The target was a plasmid replication protein RepL domain-containing protein from Pasteurellaceae.

Target sequence: MKQVHYMAKRAKQKGRKEKGSFVGIPKTIVRSPQFRNLNGNETKVFLHLYSNYTGSNNGYLAISYNKAKDYGLSRQTLSSTLKSLEEKGWIEKSRQGGKGVLSLYAVTIEPINEVLKDGLPVHDLKPTATASHKWKFFQPQK

Starting nanobody, numbered sequentially: QVQLQESGGGLVQAGGSLRLSCAASGSDISSEKVGWYRQAPGKQREFVAISWSGGTSYAGSVKGRFTISRDNAKNTVYLQMNSLEPEDTAVYYCNVLINDVPYWGQGTQVTVSA

Predicted structure:
């Protein structure tokens, strides 16, 4: 176990997202039946949302339809994919979008952060001390 | 082997309140993640609330009206439901994660009349 750079990056992924070009997901999550139950679109969308996590902005994550098109998703497919991720417990909607404003999300594998702009909360979820890991409640069918 | 028994459901008028209880036996759930889900006729089961050592989380549709709580001495979880609306009509299920395995109760019916 002498890959100090690799282990250090994994141990500091929360504090290094502002500088780094990667995100880390624990192997136990990736190997779970719940994660394997995600389809390709769900996996792409989840990873895009999580890639925007800085360590302090969970609840302020989004994916625009222009970005979704880069992944090959239509607006309808993006909408159903986000809904499915919520139902499976991987994300929570933190603010409902509309009129040119994106919906905001939190991932359930990190604590929900208080996020302020000009001293005002930007999302509607209560901050948490630890991740809920709500996805663990979902039992894949079949 | 844990067993969960929900109670406290019933018929209530809109604007009213109910308190659901989920009594656990066969295992101590005081330190476990616990939750409430609901399923209305013709709809998919949906998240209502969860409680764990690091916080609580609520569905947007119930935030500010519903409160999850615990009585560890009774090994029981509660869902206080205030300002009930007809859209809250559903079978309510509690669940608990023990060693990452979810256990579910059989549910209690809540019916909110206009």

All structures and binding outcomes below were computed predictions, not measurements.

## Trial 1

W52Y+S57D+P102N changed three contacting residues. Binder W52 had lain against target T128, A131 and S132, hydrogen-bonding to T130 and the A131 backbone. S57 had hydrogen-bonded to target E92, and P102 had touched target Q139. The variant was predicted to bind far less avidly than the parent sequence and was dropped. No reliable complex emerged; lost tryptophan contacts or repulsion between D57 and target E92 may have contributed.

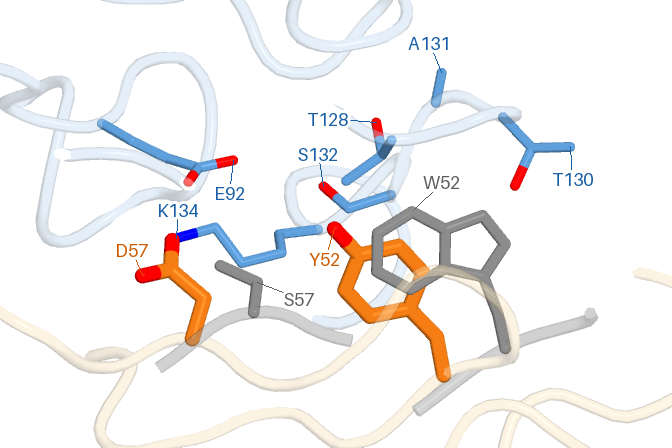
W52Y and S57D (old side chains gray, new orange) near target E92, T128, T130, A131 and S132 (blue). Only one of the repeated predictions is pictured each time, with dashes for its possible hydrogen bonds; only those that persist from model to model count as bonds in the text.

## Trial 2

N95P+P102N replaced CDR3 residues that had touched target F137 and Q139, respectively. The computed verdict was improved binding, and this became the parent sequence. P95 kept its contact, while N102 met target F137 and hydrogen-bonded to the K136 backbone. Binder D100 lost its packing against target K136 but kept their salt bridge. The new hydrogen bond or proline's rigidity could have explained the gain.

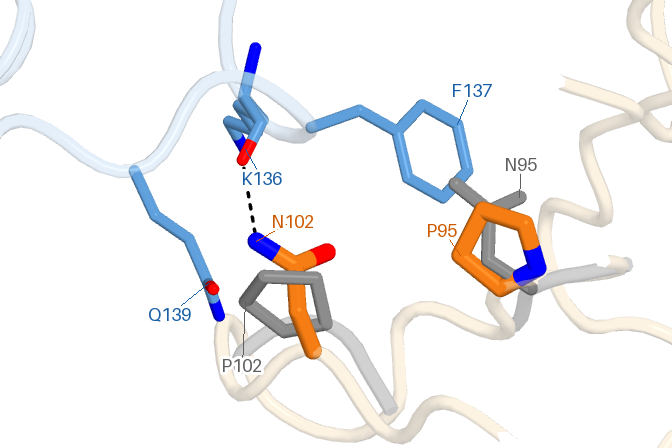
N95P and P102N beside target K136, F137 and Q139.

## Trial 3

G35N+V96I enlarged two residues that had only grazed target F137. The edits sharply reduced predicted affinity and were discarded. The binder could not be placed reliably, possibly because the added bulk disturbed its surface near that ring.

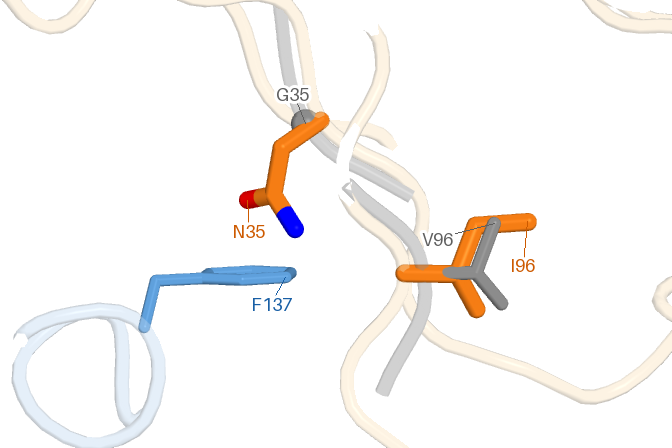
G35N and V96I overlaid on the parent's pose, with target F137.

## Trial 4

V96R+L97I altered neighbors in CDR3: V96 had brushed target F137, and L97 had rested against target K136 and F137. Binding was expected to fall steeply, so the parent sequence stayed. No dependable pose was found. An awkwardly placed charge or isoleucine's branching near the backbone might have distorted the loop.

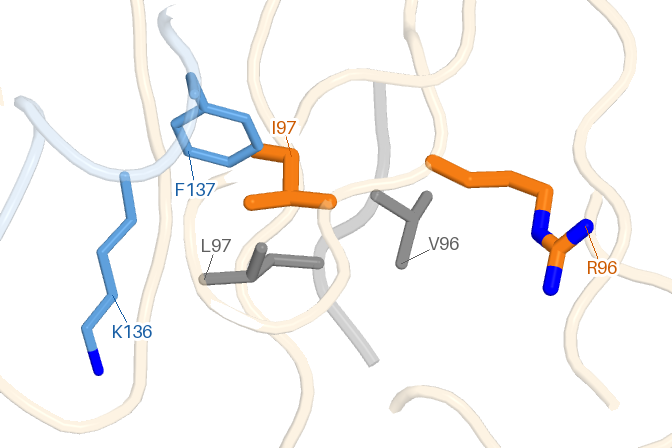
V96R and L97I overlaid on the parent's pose, with target K136 and F137.

## Trial 5

Before G54Q+T56E+D100E, G54 had shared a backbone hydrogen bond with target A129, T56 had skimmed target T128, and D100 had paired with target K136. The set greatly underperformed the parent sequence in prediction and was dropped. Q54 touched target A129 and T130 without the backbone bond, E56 made no lasting contact, and E100 kept the salt bridge. Glycine may have allowed a backbone shape that the bond required.

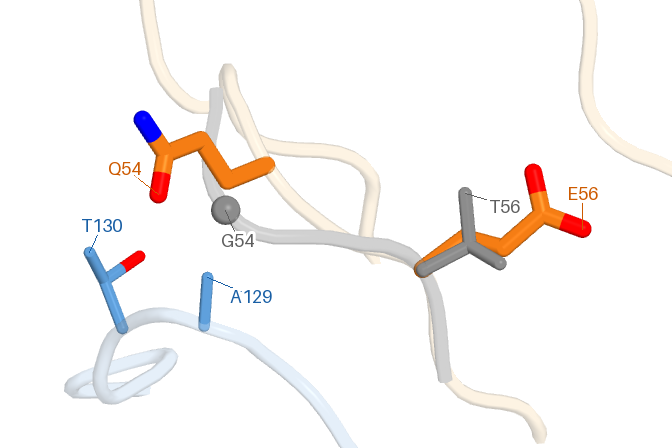
G54Q and T56E near target A129 and T130.

## Trial 6

G35I+G54Y replaced two glycines, one at the edge of target F137 and one bonded to the target A129 backbone. With these edits in place, modelled affinity was far lower, and neither was kept. The complex was uncertain, but large side chains could have cost space or backbone freedom at either site.

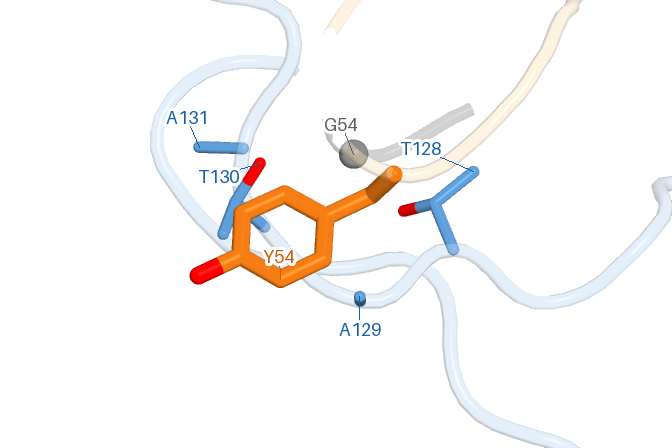
G54Y overlaid on the parent's pose, with target T128 through A131.

## Trial 7

W52Y+P95N exchanged the tryptophan lying along target T128 and T130 through S132, and reverted the proline touching target F137. The variant was judged likely to bind far less avidly than the parent sequence, which was retained. No trustworthy contacts were available, though weakening both patches together was a plausible cause.

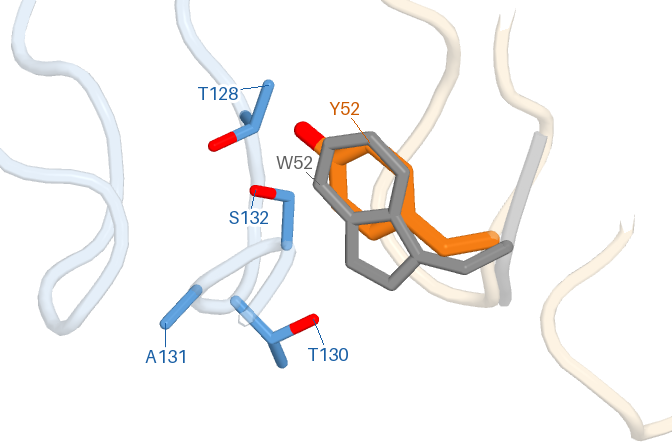
W52Y overlaid on the parent's pose, with target T128, T130, A131 and S132.

## Trial 8

In I50L+W52Y+D100N, I50 had contacted target K134 and F137, W52 the target loop around A131, and D100 target K136. The predicted verdict was reduced binding, and the edits were set aside. L50 kept both contacts. Y52 still lay against the loop but lost tryptophan's hydrogen bonds and its packing with target T130, although binder G54 gained a backbone hydrogen bond to that residue. N100 traded the salt bridge for a hydrogen bond. Poorer polar pairing at binder positions 52 and 100 probably contributed.

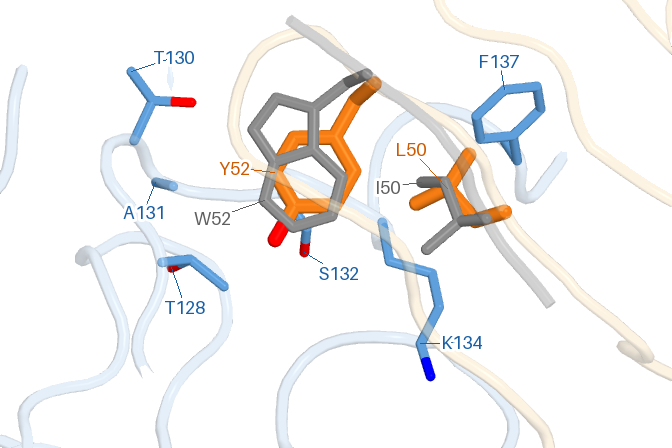
I50L and W52Y near target T130, A131, S132, K134 and F137.

## Trial 9

Of the residues changed by D28S+K33P+V101E, only K33 in CDR1 had made steady contact, with target F137. The edits enhanced predicted affinity, and all three entered the parent sequence. P33 kept that contact, while S28 and E101 made no steady ones. Elsewhere, binder W104 gained packing and a hydrogen bond with target Q139, and D100 settled against target K136 again. Proline may have stiffened CDR1, or removing lysine may have eased repulsion from target K136, but no edit was tested alone.

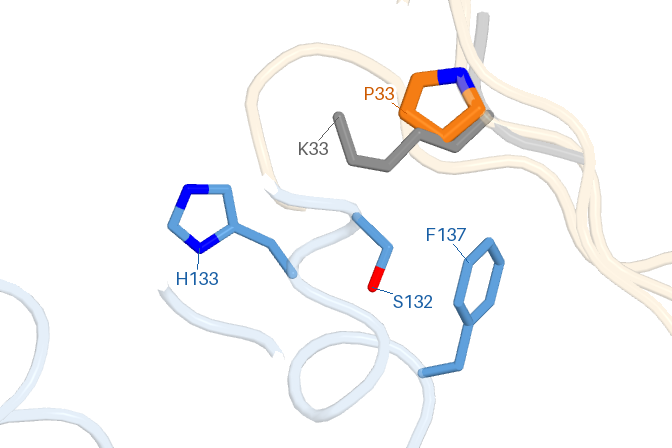
K33P beside target S132, H133 and F137.

## Trial 10

G35Y+L97F introduced aromatic rings where G35 had grazed target F137 and L97 had contacted target K136 and F137. The model expected binding to fall sharply, and the parent sequence stood. No convincing pose resulted, perhaps because the rings crowded the space that target F137 had occupied.

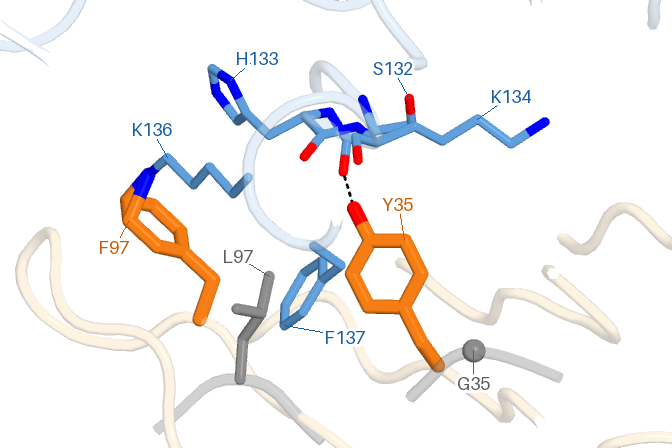
G35Y and L97F near target K134, K136 and F137.

## Trial 11

V96F+L97F+D100E enlarged three CDR3 residues. V96 had brushed target F137, L97 had touched target K136 and F137, and D100 had formed packing and a salt bridge with target K136. This set was computed to trail the parent sequence by a wide margin and was dropped. Its placement was unreliable, leaving crowding in CDR3 as a tentative explanation.

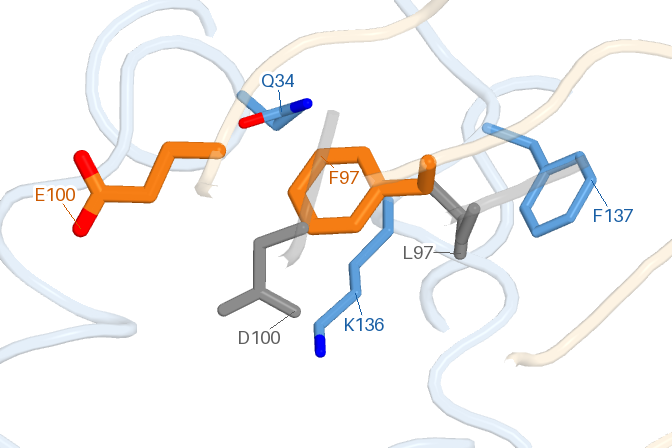
L97F and D100E with target Q34, K136 and F137.

## Trial 12

G35I+W52H+N102V changed the glycine bordering target F137, the tryptophan bonded to target T130 and A131, and the asparagine bonded to the target K136 backbone. Once these edits were in, predicted affinity was much lower, and none was retained. I35 reached target K134 and F137, but H52 held only target A131 and S132, and V102 only target F137. Hydrogen bonds from binder S57 to target E92 and from W104 to target Q139 also disappeared. The added packing apparently could not offset these losses.

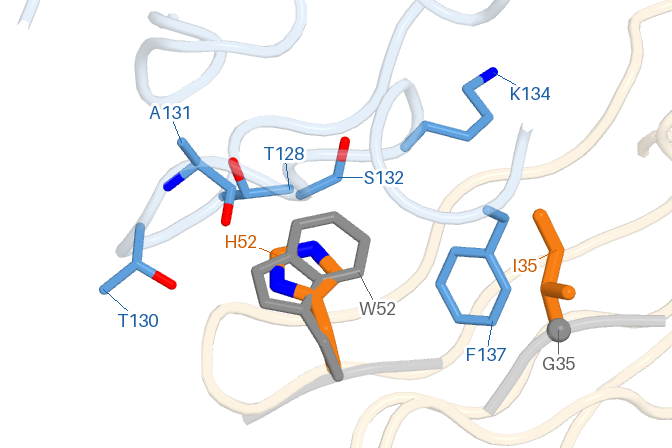
G35I and W52H near target T130, A131, S132, K134 and F137.

## Trial 13

G35D+G54E+P95L replaced residues that had, respectively, skimmed target F137, bonded to the target A129 backbone, and rested on target F137. The modelled verdict was greatly reduced binding, so the parent sequence remained. No credible complex formed. Replacing two glycines and a proline could have changed the backbone's shape, besides adding bulk and charge.

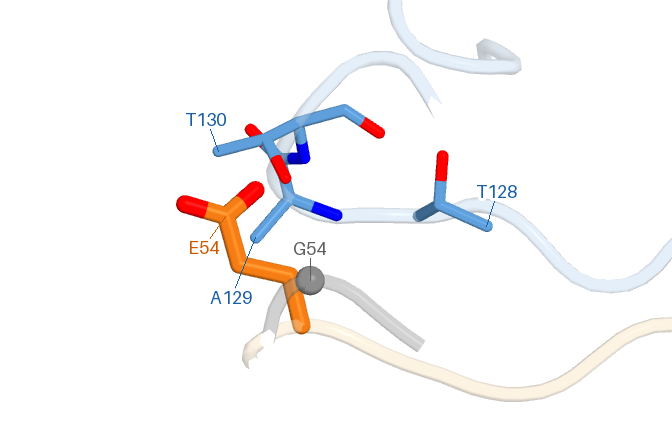
G54E overlaid on the parent's pose, with target T128, A129 and T130.

## Trial 14

P33L+N102D changed two residues touching target F137, of which N102 had also bonded to the target K136 backbone. The edits markedly reduced computed affinity and were discarded. L33 kept its contact, but D102 instead packed and hydrogen-bonded with target Q139, which binder W104 no longer engaged. D100 also lost its packing against target K136. Aspartate lacks asparagine's amide donor, which probably explained the missing backbone bond.

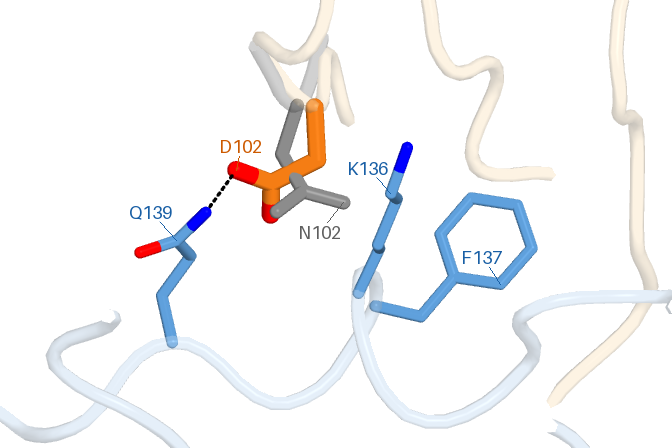
N102D beside target K136, F137 and Q139.

## Trial 15

P33L+N102E replaced the same two partners of target F137, this time with a longer acid at 102. Binding was expected to fall steeply, and the parent sequence was kept. L33 touched target F137, and E102 touched target F137 and Q139 without the backbone bond. The same D100 and W104 contacts vanished. The missing donor again fitted the result, but the shared P33L edit could equally have been responsible.

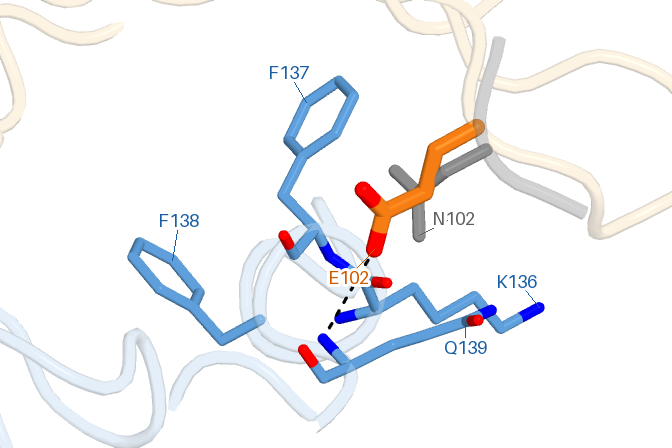
N102E beside target K136 through Q139.

## The best design

The best design came from trial 9 and carried D28S+K33P+N95P+V101E+P102N. It had a confidently modelled interface and was predicted to bind far better than the starting nanobody.

Final sequence: QVQLQESGGGLVQAGGSLRLSCAASGSSISSEPVGWYRQAPGKQREFVAISWSGGTSYAGSVKGRFTISRDNAKNTVYLQMNSLEPEDTAVYYCPVLINDENYWGQGTQVTVSA

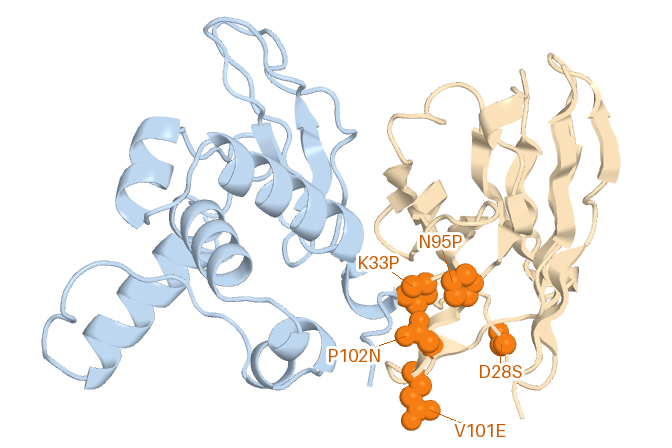
The final complex, with the target pale blue, the binder pale orange, and side chains differing from the start as orange spheres.

## What the predictions favored

The predictions favored nonpolar packing around target F137, supplied by binder P33, Y37, I50, P95 and L97, with F47 and I50 against target K134. Along the target's T128 to S132 loop, they favored tryptophan at binder 52, for its broad ring and hydrogen bonding, and glycine at 54. Polar partners completed the interface: S57 for target E92, acidic D100 for the target K136 side chain, the N102 amide for its backbone, and W104 for target Q139.

Because edits always came in groups, individual preferences remained inferences. The predictions argued against any side chain at binder 35 or 54, smaller rings at 52, added bulk at 96 or 97, replacing the prolines at 33 and 95, and an acid or valine at 102.